Antibody Fv design against a hemerythrin HHE cation-binding protein

The target is a hemerythrin HHE cation-binding protein from Chromatiales.

Target sequence: MQTIQDFFTHDHRDCDHRLADLETSVADKDWAAAENACVQFQHDLERHLQREETLLFPAIETFTGSSGGPTEVMRREHDQMRALLADVRDTLARQEVDACLGNIETLMTLIQLHNVKEEQILYPMADKHLSGQRDALMDQVRTLAPA

Starting Fv, numbered sequentially along its heavy (H:) and light (L:) chains: VH: QVQLQESGPGLVAPSQSLSITCTVSGFSLTSYTVNWVRQPPGKGLEWLGMISTSGSAYYNSALKSRLSISKDNSKSQVFLKMNSLHTDDTARYYCARMFIASLGYWGQGTTVTVSS VL: DIVLTQSPASLSASVGETVTITCRASGNADGVVAWYQQKQGKSPQLLVYYSKFLEDGVPSRFSGSGSGTQYSLKINSLQPDDFGSYYCQHFDVKITFGGGTKLEIK

Co-folded model of the target and the binder:
Amino acid sequence: MQTIQDFFTHDHRDCDHRLADLETSVADKDWAAAENACVQFQHDLERHLQREETLLFPAIETFTGSSGGPTEVMRREHDQMRALLADVRDTLARQEVDACLGNIETLMTLIQLHNVKEEQILYPMADKHLSGQRDALMDQVRTLAPA
Amino acid sequence: QVQLQESGPGLVAPSQSLSITCTVSGFSLTSYTVNWVRQPPGKGLEWLGMISTSGSAYYNSALKSRLSISKDNSKSQVFLKMNSLHTDDTARYYCARMFIASLGYWGQGTTVTVSS
Amino acid sequence: DIVLTQSPASLSASVGETVTITCRASGNADGVVAWYQQKQGKSPQLLVYYSKFLEDGVPSRFSGSGSGTQYSLKINSLQPDDFGSYYCQHFDVKITFGGGTKLEIK
């Protein structure tokens, strides 16, 4: 059976590829491709965040007995990602190449550091402590429709 | 069985470069992060850096200018390179696998002596 | 980067005693603290992860606790095999180790 770590780590790599496509399109000044890549990235990122915020994090919070631990830090970083993506979209809409690439680089850095923490703390902790619930949780995760 | 084994040069002259290979088995480098840690004789543990599952490397800020960490997932190997060696770099060098922000599996370490 | 200060730096104790080693973080560590035991000439071995969970195979006489900036490792009813060095560790993408505590037989 697929582990929580395997699934969510692959979901991270998929989002990474989408953001790289967006960066390339902006660097090439291919504005139609950049707009499409941004829409696709936003959809994939928000689906990923919703899977965590509505399903994974609550399950983790249940076995830790607290909502103020590592999941609180991750939720705040998710809000930072949403704010940075809005900056990317704003500069993309104005076709400001240098500003947009700067915003993309800032977002990429935040995501990379965030993903390391989830992959090295939360996902393995969930696999270790939720093993009896893992299959049911992952069925819900796979079928979650974007909000 | 999870295993890590370091292989290094033993003795290296000052100003030269150190290369150490960590060969792993029982897990995939695409799923787990490997970290490098050293311990000078009679002293504490010092983290050197790590390479993430995605291939990004992170380093101890004090040593960053001299360090390079890379990996080959297909060969199950992680590589540490340190340039511009000093005698203070004499230490036992370990690689270790991370799980839940902690290093649960360590190699036996390899001693590197930096001396003329 | 968070700095970890372990105390005491060394400790003498007798078999059967209970000891506590502390680790103070220069900023909030968010419970992301691990504890290691290292015996002379051997690799470190993980005892506690995420401040309070025991690694598989670690005797229950070991326990970890703490939050925020203050963490501790308690060893109840010391055994001869417990003497050696102990390190705390924090992770926030980068790893920081405490300076270590040497536990010696009295």

All structures and outcomes here come from computational prediction, not from an assay.

In round 1, the L:S51T/L:K52S variant should bind the target more tightly than the starting Fv. In CDR-L2, L:K52 only grazes the target's T64, and neither new side chain settles against the target. Elsewhere, L:D30 comes to rest on the target's V73. The benefit may be indirect, and it cannot be assigned to either mutation. This variant becomes the template, the design on which further mutations are made.

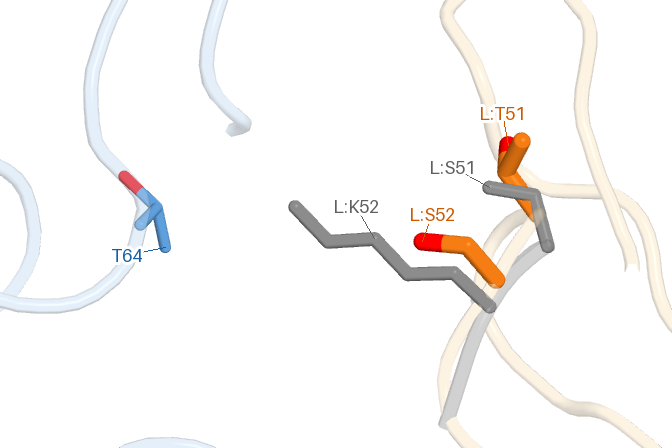
L:S51T and L:K52S near T64, with old side chains in gray, new ones in orange and target residues in blue. These views use one predicted model apiece and draw its polar contacts as dashes; the text counts only contacts that most of the models share.

In round 2, when you put H:T33R/L:Y49F into the template, predicted affinity falls sharply. H:T33 in CDR-H1 hydrogen bonds to Q120 (unprefixed residues are the target's), while the framework residue L:Y49 lies against K128 and hydrogen bonds to H129. The variant cannot be placed reliably on the target. Arginine may be too long for the space by Q120, and phenylalanine lacks the tyrosine hydroxyl, so either could be responsible.

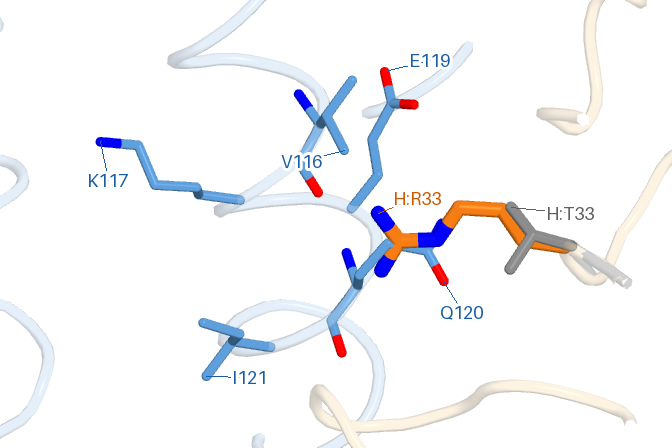
H:T33R overlaid on the template's pose, with V116, K117, E119, Q120 and I121.

In round 3, the binder bearing H:T33E is predicted to stick to the target less well than the template. Glutamate still hydrogen bonds to Q120 but does not fit against it as threonine does. L:F53 reaches M125, but H:Y58 leaves V116, and K128 loses both H:F99 and its salt bridge to L:D56. A long, charged side chain here probably nudges the Fv out of position, even with the hydrogen bond intact.

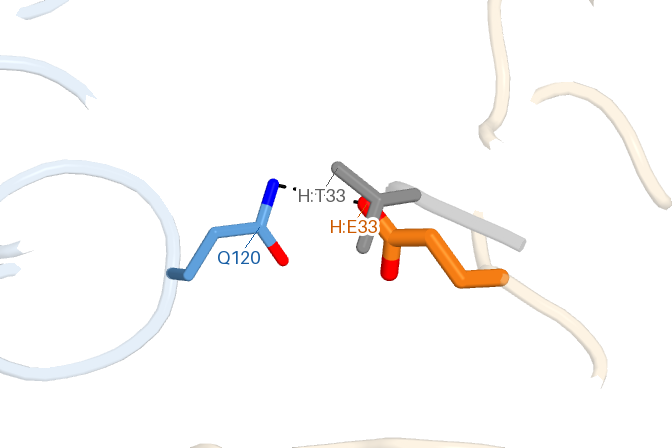
H:T33E beside Q120.

In round 4, the L:F91I variant should bind far less tightly than the template. The ring of L:F91 in CDR-L3 lies against K117, Q120 and I121, on a helical stretch that both chains grip. With isoleucine, no dependable binding mode emerges. Being hydrophobic is apparently not enough: a shorter side chain that branches next to the backbone may fill this space poorly.

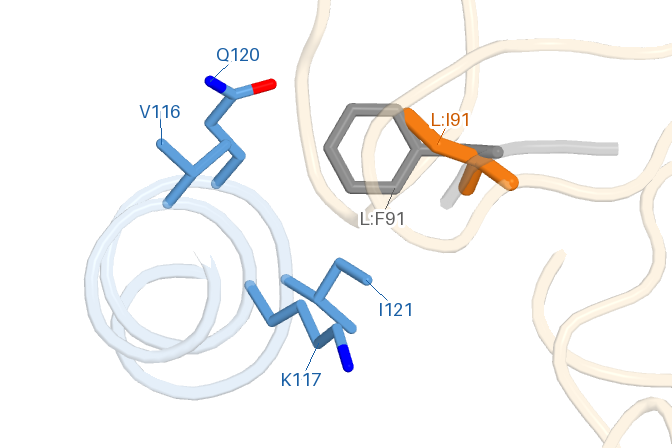
L:F91I among V116, K117, Q120 and I121.

In round 5, putting H:Y58H into the template lowers predicted affinity. The tyrosine in CDR-H2 covers V116, whereas histidine makes no lasting contact with the target. The smaller, more polar ring probably falls short of this hydrophobic spot.

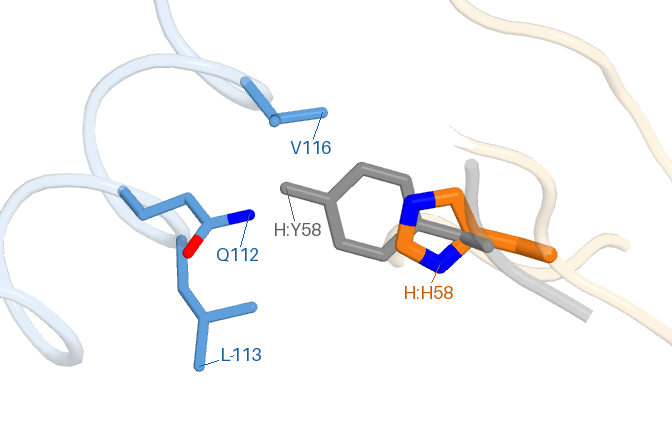
H:Y58H near Q112, L113 and V116.

In round 6, the binder bearing H:F99I/H:I100S is expected to stick much more weakly than the template. These CDR-H3 residues both cover P124 and K128, and H:I100 also touches M125 and forms a backbone-to-backbone hydrogen bond with Q120. The variant's position on the target is uncertain. Losing a ring and trading isoleucine for a small polar residue plausibly strips too much nonpolar surface from the loop, though the two effects are not separated.

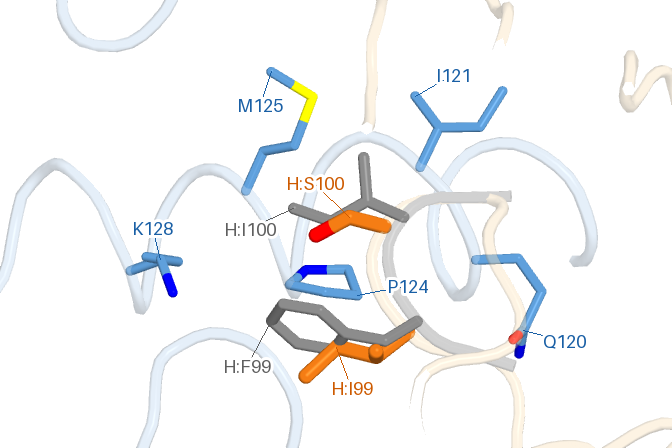
H:F99I and H:I100S with Q120, I121, P124, M125 and K128.

In round 7, the H:S54H/L:F91N variant should bind much less tightly than the template. H:S54 in CDR-H2 ordinarily rests against R13, and L:F91 against K117, Q120 and I121, but the variant yields no trustworthy complex. A short polar amide is a poor stand-in for a phenyl ring, which would fit round 4. The bulkier histidine beside R13 may also contribute.

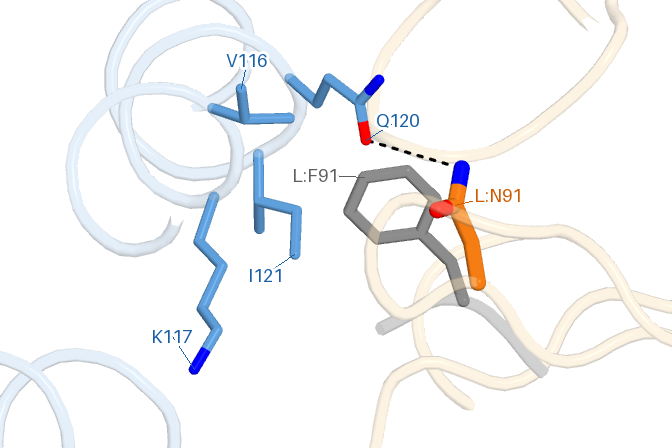
L:F91N with V116, K117, Q120 and I121.

In round 8, when you put H:S54T/L:F91L into the template, computed affinity drops steeply. The same positions change more conservatively, yet the Fv again finds no reliable placement. Threonine adds only a methyl group near R13, so suspicion falls on leucine, which is hydrophobic but lacks the ring's reach and flat face. Neither mutation is tested alone.

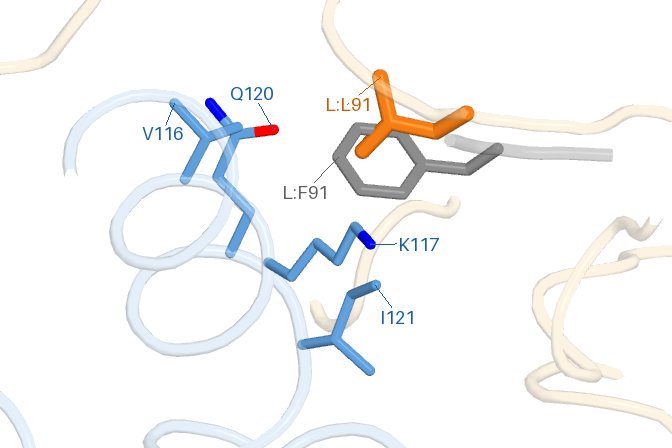
L:F91L with V116, K117, Q120 and I121.

In round 9, the binder bearing H:I100M/L:F91L is predicted to stick far worse than the template. Both mutations reshape hydrophobic side chains around Q120, and the resulting complex is too uncertain to read contacts from. The recurrence of L:F91L strengthens the case against leucine, but leaves open whether methionine could replace H:I100 over P124, M125 and K128.

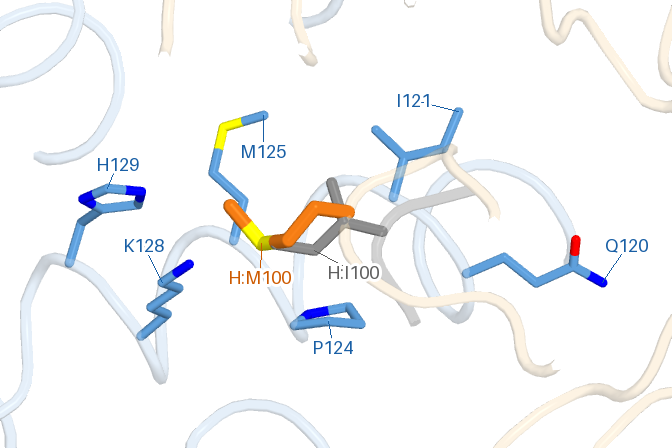
H:I100M with Q120, I121, P124, M125, K128 and H129.

In round 10, the H:S31G/L:F91M variant should bind about as well as the template. H:S31 in CDR-H1 has a backbone hydrogen bond to Q5, which disappears with glycine. Methionine stays against Q120 but lets go of K117 and I121. L:F53 picks up F63 and M125, while H:F99 slips off K128. A long, unbranched side chain may adapt to the ring's space where isoleucine and leucine seem unable to, though H:S31G could be offsetting a cost. The template stays as it is.

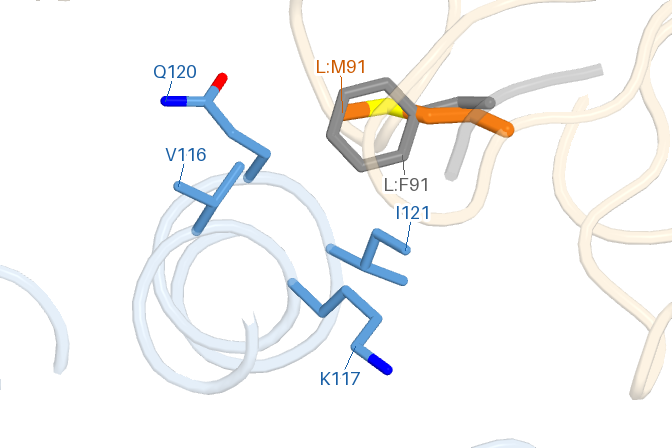
L:F91M with V116, K117, Q120 and I121.

In round 11, putting H:Y58T into the template reduces predicted affinity. Like histidine, threonine loses the contact with V116. L:F91 now touches that valine and L:F53 reaches F63, but Q120 loses its hydrogen bond to H:T33 and its contact with H:M98, and H:F99 leaves K128. Both replacements suggest that tyrosine's length helps seat the heavy chain.

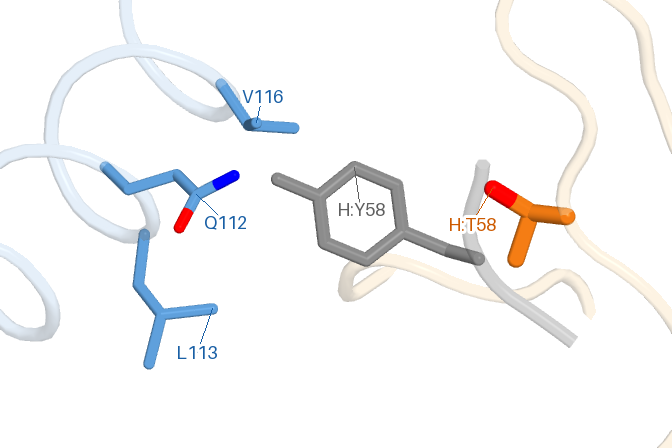
H:Y58T near Q112, L113 and V116.

In round 12, the binder bearing H:T53V/H:A101S is expected to stick about as well as the template. H:T53 in CDR-H2 only brushes T9, R13 and E119, so valine gives up little in losing them. In CDR-H3, serine keeps alanine's contact with I121 and its main-chain hydrogen bond to Q120, which needs no particular side chain. H:F99 loses K128. The pair appears tolerated but is not carried forward.

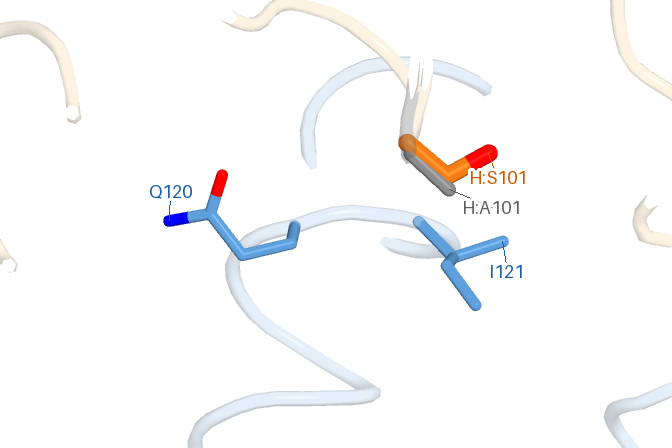
H:A101S beside Q120 and I121.

In round 13, the L:D56W/L:F91S variant should bind far less tightly than the template. Tryptophan cannot form the salt bridge that L:D56 in CDR-L2 makes with K128, and serine removes nearly all the bulk that L:F91 sets against K117, Q120 and I121. No convincing docked arrangement remains. The earlier results at L:F91 make serine the likelier cause, without clearing tryptophan.

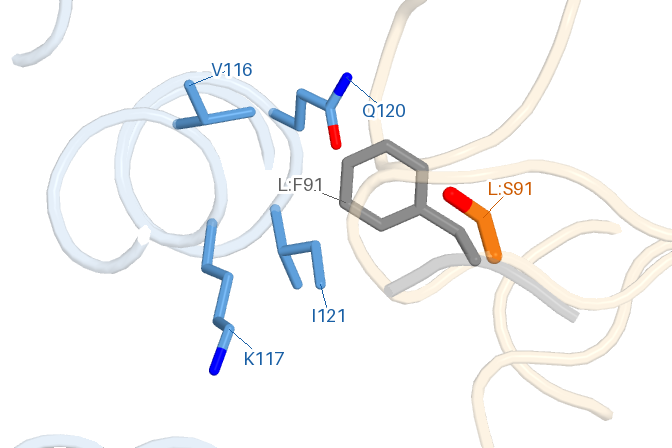
L:F91S with V116, K117, Q120 and I121.

In round 14, when you put L:D30Y into the template, predicted affinity rises sharply. Aspartate in CDR-L1 touches only V73, whereas tyrosine spans G69 and V73 and hydrogen bonds to R76. A ring suits the exposed backbone of a glycine and a nonpolar valine, while its hydroxyl can still serve a polar partner. Elsewhere, H:Y58 hydrogen bonds to Q112, L:V32 meets P70 and L:F53 meets M125. H:A101 leaves I121, L:F91 leaves K117 and the L:D56 salt bridge to K128 opens, so these contacts seem dispensable. This variant becomes the template.

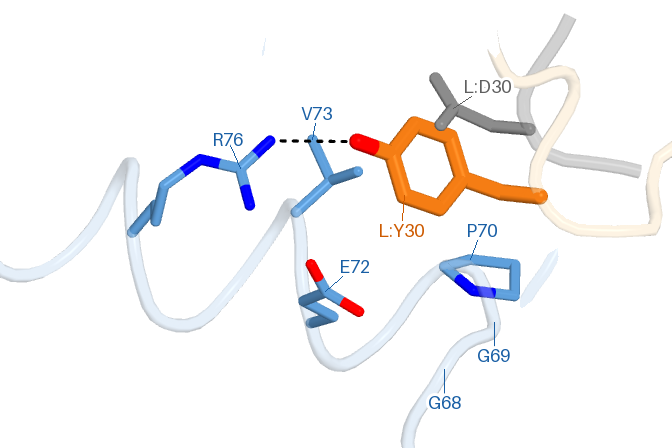
L:D30Y with G68, G69, P70, E72, V73 and R76.

In round 15, the binder bearing L:V32P/L:F53Y is predicted to stick much worse than the new template. L:V32 in CDR-L1 bridges P70 and I121, and proline keeps only I121. L:F53 in CDR-L2 lies against F63, M125 and H129, and tyrosine keeps only H129. H:A101 regains I121, but L:Y30 lifts off G69 and H:Y58 loses its hydrogen bond to Q112. Proline may distort CDR-L1, or the added hydroxyl may be unwelcome beside F63 and M125; this round cannot tell them apart.

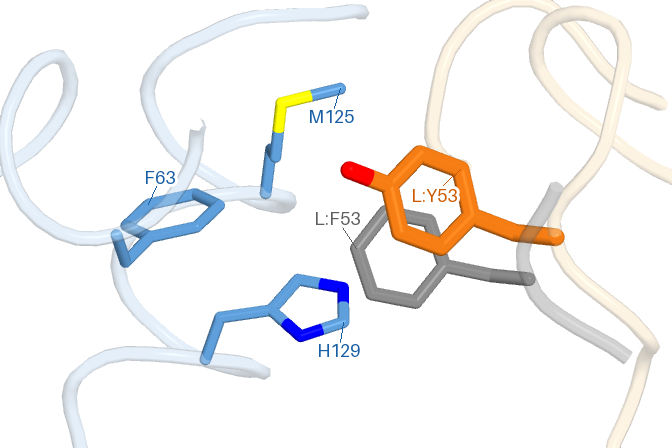
L:F53Y with F63, M125 and H129.

In round 16, the L:Y50D variant should bind less tightly than the template. The CDR-L2 tyrosine spans P70 and M125, linking separate stretches of the target, while aspartate reaches only M125. L:F91 regains K117, but L:F53 leaves M125 and H:T33 sits less closely against Q120. A short, charged side chain is probably a poor match for this nonpolar surface.

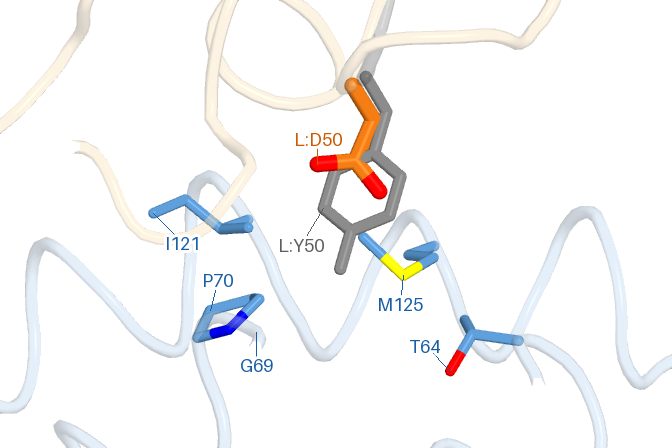
L:Y50D with T64, G69, P70, I121 and M125.

In round 17, putting H:G104D/L:G31Y into the template raises predicted affinity. Neither glycine has a stable hold on the target, and H:D104 in CDR-H3 stays clear of it too. L:Y31, however, lies across the loop residues S66, G68 and G69, whose minimal side chains leave room for a ring. L:Y50 also gains T64, while L:F53 loses M125. The contacts point to the tyrosine, although an indirect effect of the aspartate is not excluded. Both mutations are kept.

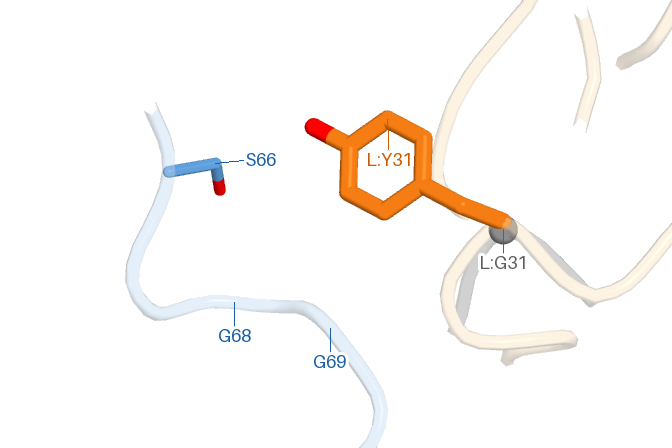
L:G31Y against S66, G68 and G69.

The round 17 variant is the best design overall and is predicted to bind far better than the starting Fv, with a confidently modelled interface. It carries H:G104D/L:D30Y/L:G31Y/L:S51T/L:K52S.

Final sequence: VH: QVQLQESGPGLVAPSQSLSITCTVSGFSLTSYTVNWVRQPPGKGLEWLGMISTSGSAYYNSALKSRLSISKDNSKSQVFLKMNSLHTDDTARYYCARMFIASLDYWGQGTTVTVSS VL: DIVLTQSPASLSASVGETVTITCRASGNAYYVVAWYQQKQGKSPQLLVYYTSFLEDGVPSRFSGSGSGTQYSLKINSLQPDDFGSYYCQHFDVKITFGGGTKLEIK

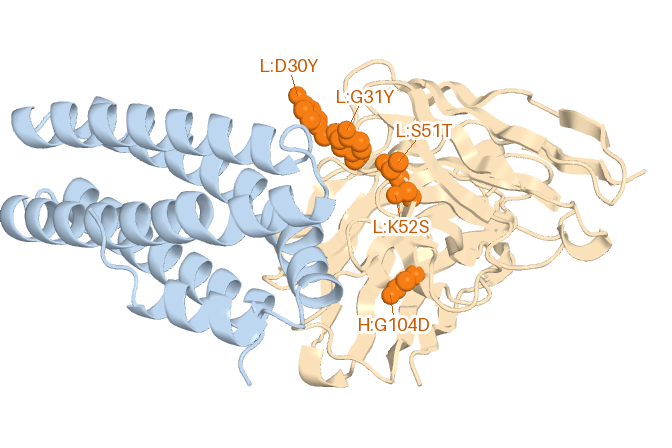
The final complex, with the target in pale blue, the Fv in pale orange and side chains that differ from the start as orange spheres.

The predictions favor a binder centered on the target's helical surface from Q112 to H129. Q120 is the hub, hydrogen bonded by H:T33 and the CDR-H3 backbone and flanked by H:M98 and L:F91. Keep the compact threonine at H:T33 and the ring at L:F91, where methionine is the only replacement seen in a variant that holds its predicted affinity. On one side, H:Y58 needs its long aromatic side chain to reach Q112, L113 and V116, alongside L:V93 and the L:D92 salt bridge to K117. On the other, P124, M125, K128 and H129 are covered by the large side chains of H:F99, H:I100, L:Y49 and L:F53, which are best retained although they are only changed in pairs.

The predictions also favor aromatic cover from T64 to V73: L:Y30 over G69 and V73, L:Y31 over the glycine-rich loop, and L:Y50 over T64, P70 and M125, with L:V32 bridging P70 and I121. H:S31, H:T53 and H:A101 appear to allow modest changes. Avoid long charged residues at H:T33, shorter branched or polar residues at L:F91, smaller side chains at H:Y58, aspartate at L:Y50, and the L:V32P/L:F53Y combination.